Q: What is the target, and where is the site?

A: It is a Rhodocyclales protein containing a co-chaperone DjlA N-terminal domain. The site spans helical surfaces and an acidic loop.

Q: Here is the target sequence: MYLNMLKQEEKSAFYSLAHALAVSHEGISEAEHNVLNSTLQEMGISKPAQLLDVKEACTVFVSNASKRIALLELLLIALVDDDFADDEETMVSKIVDYFGFDTSNIDRAASWAESILAGHRSGLRFIQG

And here is the starting nanobody: QVQLVESGGGLVQAGGSLRLSCTASGRTDSIKVMAWFRQAPGKERDRVSAIKWRGVSTWYHDSVKGRFTISRDNAKNTVYLQMNSLKPEDTAVYYCAADVGYNSVFSTNYDYWGQGTQVTVSS

Backbone model:
Amino acid sequence: MYLNMLKQEEKSAFYSLAHALAVSHEGISEAEHNVLNSTLQEMGISKPAQLLDVKEACTVFVSNASKRIALLELLLIALVDDDFADDEETMVSKIVDYFGFDTSNIDRAASWAESILAGHRSGLRFIQG
Amino acid sequence: QVQLVESGGGLVQAGGSLRLSCTASGRTDSIKVMAWFRQAPGKERDRVSAIKWRGVSTWYHDSVKGRFTISRDNAKNTVYLQMNSLKPEDTAVYYCAADVGYNSVFSTNYDYWGQGTQVTVSS
């Protein structure tokens, strides 16, 4: 949703974080795979040839705005199938620590992500009748 | 369809400990996440801790990390909050809550709520 606001180097770093989140449990779900492909399309980049580790990728984000974009978009990916795996939650907690955020930033971002997903699903229910 | 009943509140001196319990009944198979909230007079209700009903993930508010421990006993449909090193600022009504929507300890919207139990920490 806001990924085009990232700088070019931040876009590649975001993909590294999103990929690490998607494979942090028993493989990548179909929904997570589709969302990863959608993020590449939104950012207008090809899949990076080499992925950064989570800690290194987090250092690429300097501004508070870009860190908040990354957090919001990662939560959308993780909640896409209503299941946030334990290892994914551990990884998001580490990312939040690396960004220097407190728990209120996670709560606000998660509340936003839940509202977006709920709105999207309500629209799908209307379409399907 | 989920009822939650808290217990274990009371008056304790600063530095002391309390253990809160919350027993769930009804459609407990629908529960994804359990949480403790607290609300002091005149303040907003704050999320204190959360735990996945199935899984190992926990979450703690920064103000309670290292002092409070959330745990569960699925056989008893019960979640606990062990509160150590209590401070006067921990004084609040503590509420148990259950989320049946998202399986995430980061969830902030909860579907079912208990009646609350008072915790008072004297200096």

How should I read the comparisons?

A: Each design is compared with its parent, the best design so far. Numbering is sequential along each chain, with no antibody scheme. All structures and outcomes are model predictions, untested by experiment.

Q: Evaluate the effect of S57R, in the binder's CDR2, on affinity.

A: Predicted affinity decreases. Neither the starting nanobody nor this design settles into a reliable pose, so contacts cannot explain the loss. Serine stays.

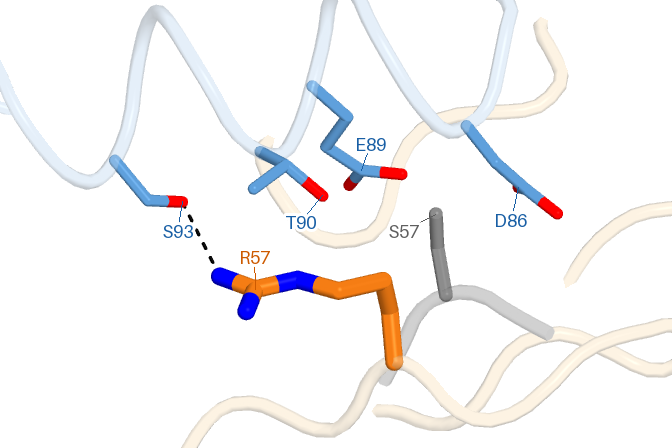
S57R near target D86, E89, T90 and S93, with the old side chain gray, the new one orange and target residues blue. Here and below, any dashes link polar atoms that lie close in one sampled model; the text goes by what most predictions agree on, which may be fewer bonds.

Q: True or false: Y102N with T108S, both in CDR3, makes the nanobody a weaker binder.

A: True, it is predicted to become weaker. Both side chains shrink, but with no dependable pose before or after, the cause is unclear and neither mutation can be singled out.

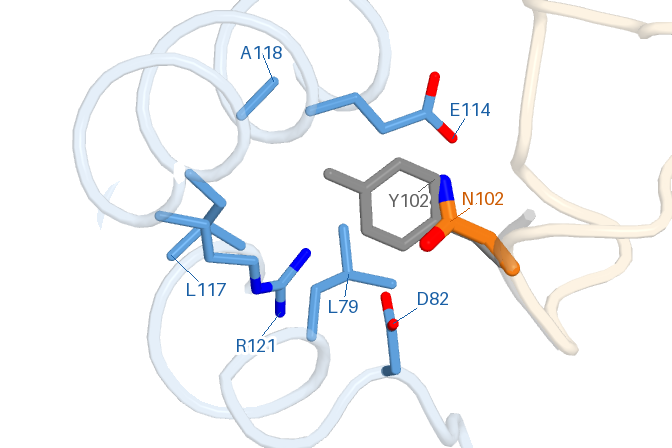
Y102N beside target L79, D82, E114 and R121.

Q: Would S104T, in CDR3, strengthen the binder's grip?

A: Yes, it strengthens predicted binding, and a well-defined pose appears. The binder's T104 rests against target L79 and F84 and hydrogen-bonds to E89. Threonine keeps serine's hydroxyl and adds a methyl group, which plausibly suits a spot where hydrophobic side chains meet a carboxylate. This design becomes the parent.

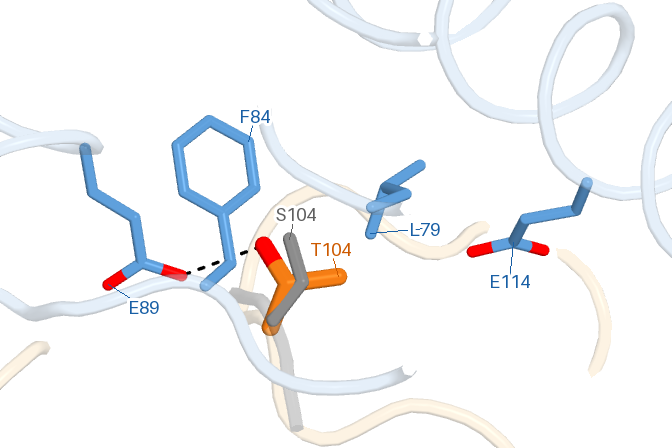
S104T among target L79, F84, E89 and E114.

Q: Should K52T in CDR2, together with Y102F, be avoided?

A: Yes, predicted binding drops sharply and the pose becomes uncertain. In the parent, binder K52 forms salt bridges with target D86 and E89 and hydrogen-bonds to the F84 backbone. Binder Y102 lies against target L79, D82 and E114, hydrogen-bonding to R121 and the E114 backbone. The pair removes both a positive charge and a hydroxyl, and either loss could contribute.

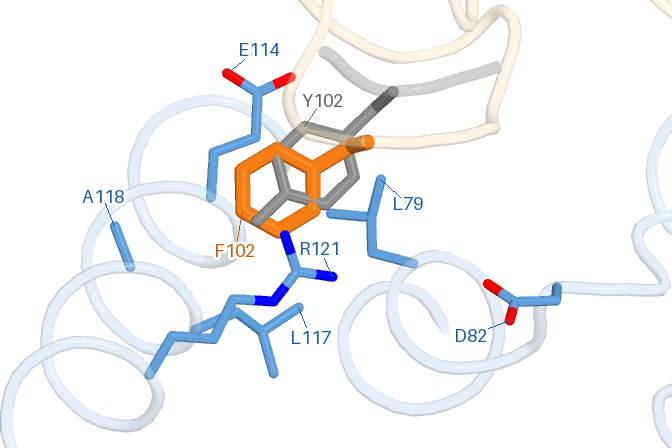
Y102F beside target L79, D82, E114 and R121.

Q: Evaluate the effect of N103H, in CDR3, on affinity.

A: Computed affinity decreases. The binder's N103 pairs backbone to backbone with target D82 and F84 and hydrogen-bonds to D83. With histidine, no trustworthy pose remains. A ring may fit poorly where the two backbones run so close.

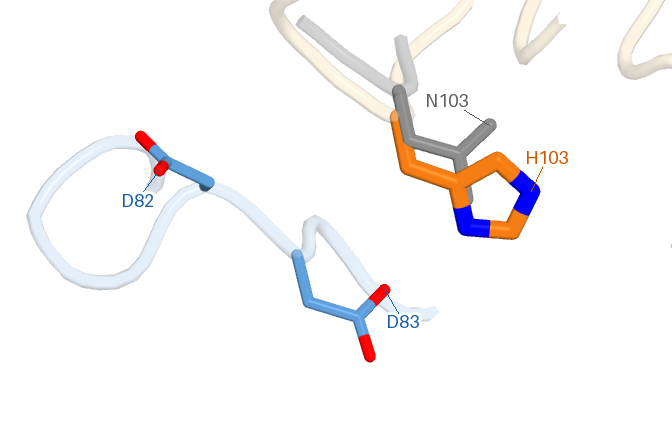
N103H next to target D82 and D83.

Q: True or false: F106W, in CDR3, weakens binding.

A: True, the prediction is weaker binding. The binder's F106 nestles among target F84, E89, V92 and I106, a largely hydrophobic patch. Tryptophan leaves the pose unresolved, perhaps because its double ring is too bulky there.

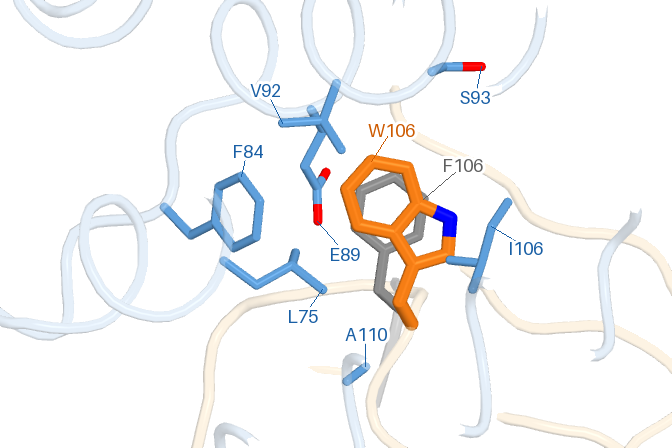
F106W among target L75, F84, V92 and I106.

Q: Would S57E tighten the grip?

A: No, it greatly weakens the modelled grip, and the pose is no longer reliable. The parent's S57 hydrogen-bonds to target D86 and E89. Glutamate replaces that donor with a negative charge, which those acids probably repel. Since arginine also fared worse in the starting nanobody, small size may matter as well.

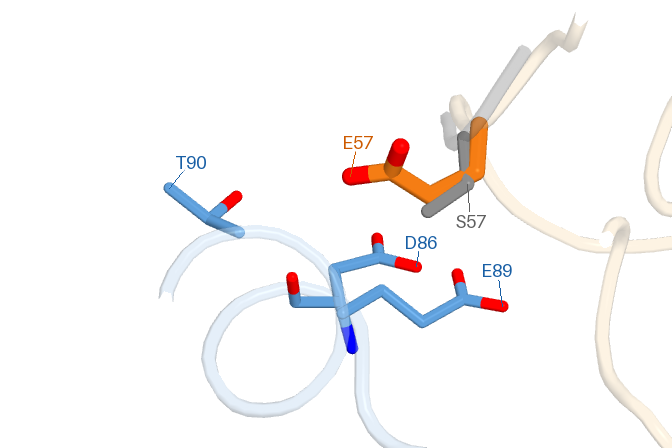
S57E facing target D86, E89 and T90.

Q: Should Y102Q be avoided?

A: Not necessarily; it is predicted to be about neutral. Glutamine gives up tyrosine's contacts with target D82, E114 and R121 and hydrogen-bonds to the L79 backbone. Elsewhere, binder W59 gains contact with target D107, and binder D62 hydrogen-bonds to target T103. These gains may offset the losses, so the ring seems dispensable. The parent keeps tyrosine.

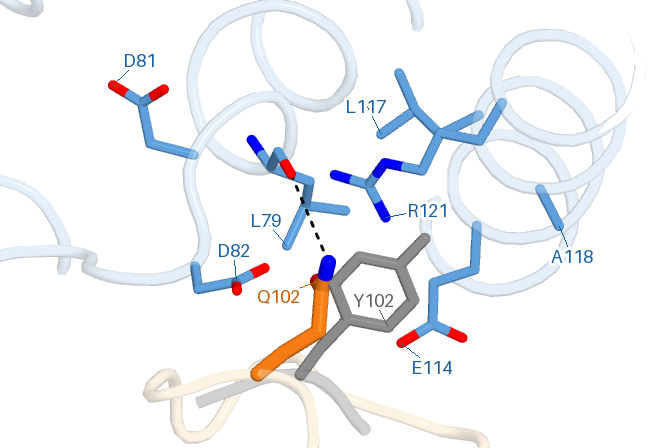
Y102Q near target L79, D82, E114 and R121.

Q: Evaluate the effect of F106D on affinity.

A: Predicted affinity falls steeply, with no convincing pose. Aspartate removes the ring that covers target F84, V92 and I106 and brings a negative charge near target E89. Lost hydrophobic contact and repulsion are both likely causes.

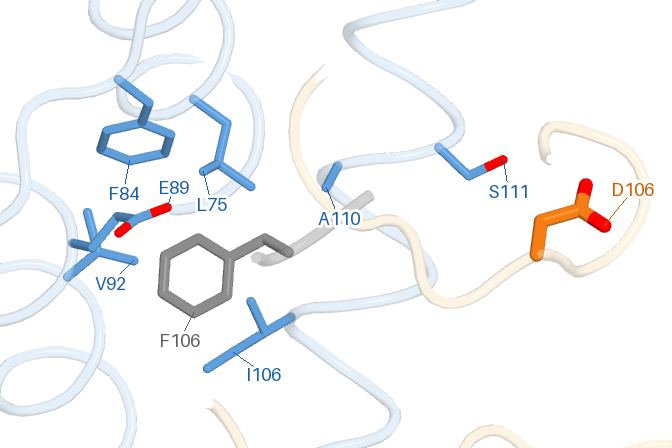
F106D laid onto the parent's pose, near target F84, E89, V92 and I106.

Q: True or false: V105A, in CDR3, makes a weaker binder.

A: True, modelled binding weakens and the pose becomes doubtful. The binder's V105 hydrogen-bonds to target E89 through its backbone, which alanine could also do, so that contact does not explain the result. Valine's branched side chain may help shape the loop.

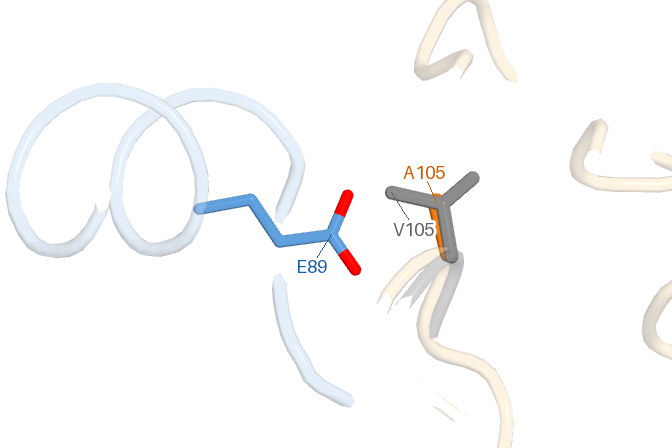
V105A beside target E89.

Q: Would G55Q in CDR2, combined with T108V, strengthen the grip?

A: Yes, binding is predicted to strengthen. Binder Q55 leans on target D86, which glycine only grazes, while binder V56 loses its packing there. Binder V108 keeps threonine's contact with target D107 and extends to S111, so a methyl in place of the hydroxyl may sit well on that helix. Neither mutation can be credited alone, and both enter the parent.

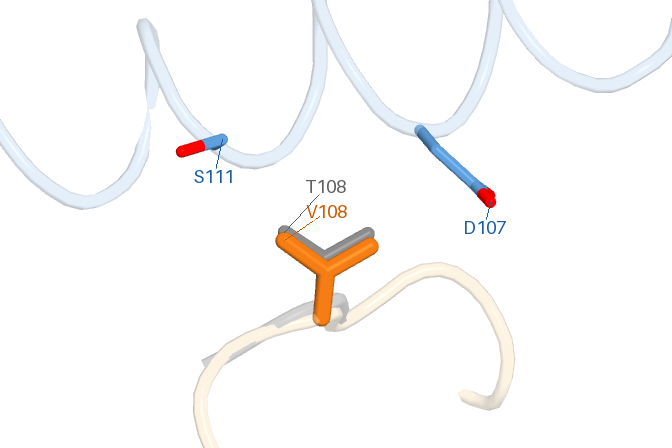
T108V against target D107 and S111.

Q: Should F106Y be avoided in this parent?

A: Yes, computed binding drops heavily and no clear pose survives. Tyrosine adds only a hydroxyl to the ring lying against target F84, E89, V92 and I106. Burying it could be costly if it finds no partner in this arrangement.

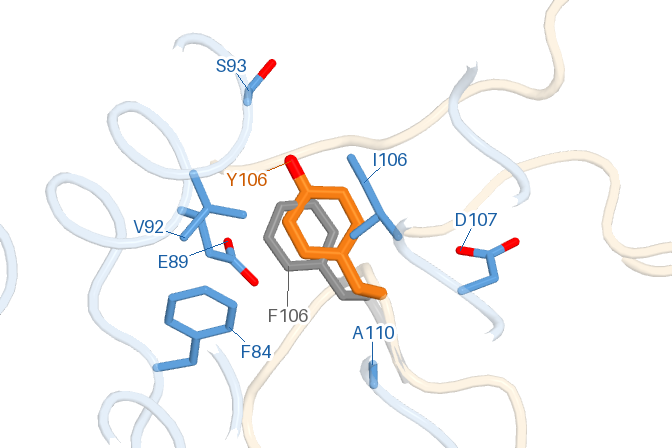
F106Y among target F84, E89, V92, S93 and I106.

Q: Evaluate the effect of N103Y on affinity.

A: Expected affinity decreases greatly, and the pose is indeterminate. The parent's N103 still pairs with the backbone of target D82 and F84, and both touches and hydrogen-bonds to D83. Tyrosine fares badly, as histidine does, suggesting that this loop prefers a compact polar neighbour.

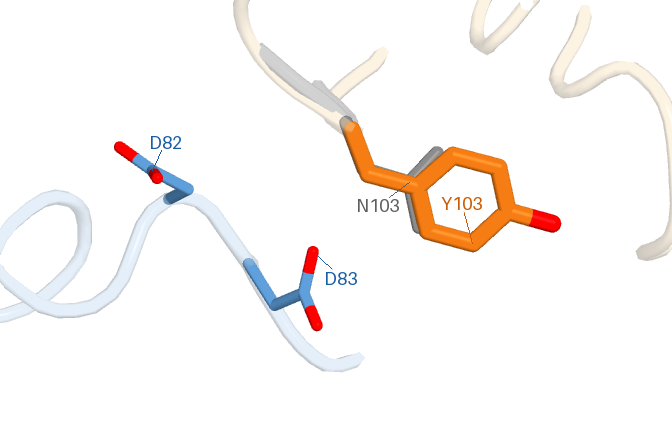
N103Y next to target D82 and D83.

Q: True or false: R54D and Q55G in CDR2, together with F106Y, weaken binding.

A: False, the nanobody is predicted to become a stronger binder, and all three carry forward. Binder Y106 keeps contact with target V92 and I106, trades F84 and E89 for L75, and hydrogen-bonds to the S93 backbone, giving its hydroxyl a partner. Binder position 54 makes no lasting target contact as either residue. With glycine back at 55, binder V56 again rests on target D86.

Elsewhere, binder S57 exchanges its hydrogen bond to target E89 for packing, and binder D62 gains a backbone hydrogen bond to target T103. Binder Y102 and N103 lose some contact with target D82. Because F106Y alone does poorly, the CDR2 mutations may allow a shift that accommodates it, but their separate roles are unknown.

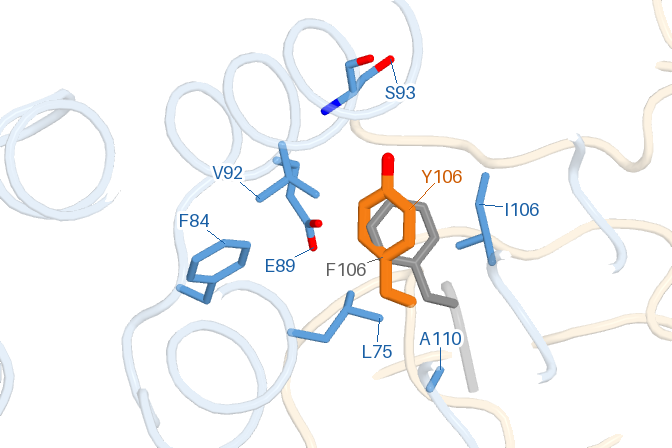
F106Y among target L75, V92, S93 and I106.

Q: Would W59Y, in CDR2, strengthen the grip?

A: Yes, it strengthens predicted binding and is kept. The parent's W59 lies against target T103 and D107. Tyrosine keeps T103, reaches target I106 and hydrogen-bonds to D107, so a slimmer ring with a hydroxyl appears to suit this partly acidic surface. Binder D62 adds a hydrogen bond to target T103, while binder S107 loses one to target E114.

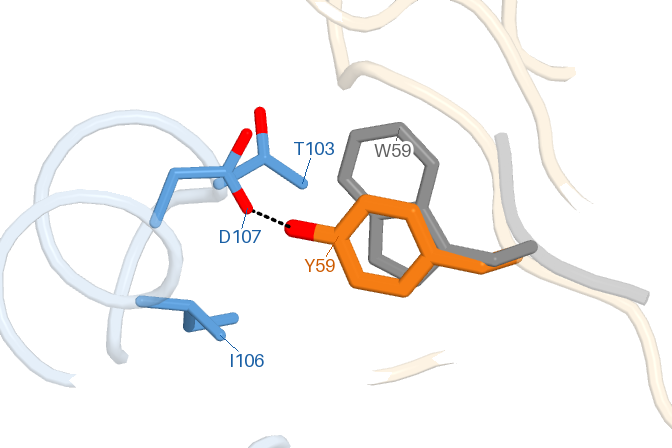
W59Y against target T103, I106 and D107.

Q: Which design is best overall?

A: The one carrying R54D, W59Y, S104T, F106Y and T108V. It is predicted to bind far better than the start, with a confidently modelled interface.

Its sequence is: QVQLVESGGGLVQAGGSLRLSCTASGRTDSIKVMAWFRQAPGKERDRVSAIKWDGVSTYYHDSVKGRFTISRDNAKNTVYLQMNSLKPEDTAVYYCAADVGYNTVYSVNYDYWGQGTQVTVSS

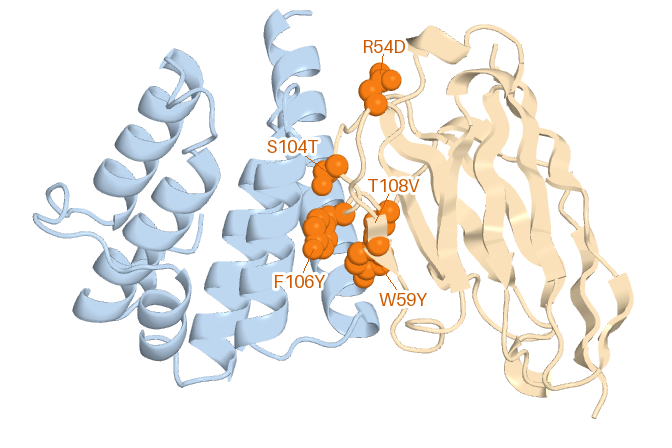
The final complex, with the target pale blue, the binder pale orange and side chains that differ from the start as orange spheres.

Q: What does this target want from a binder?

A: The predictions favor hydrophobic contact ringed by partners for the target's acids. In CDR3, binder T104 offers a methyl and a hydroxyl where target L79, F84 and E89 meet. Binder position 106 needs a single aromatic ring against target V92 and I106, with tyrosine favored only alongside the CDR2 changes. Compact N103 and branched V105 are worth keeping, V108 lies along the target's D107 to S111 stretch, and position 102 accepts glutamine as well as tyrosine.

In CDR2, positively charged K52 and small, polar S57 meet target E89 and D86, respectively, and Y59 hydrogen-bonds to target D107. From the framework, R47 forms a salt bridge with target D107, and D62 engages target T103.

The predictions disfavor long, charged side chains at binder position 57, rings at 103, alanine at 105, aspartate or tryptophan at 106, and K52T paired with Y102F.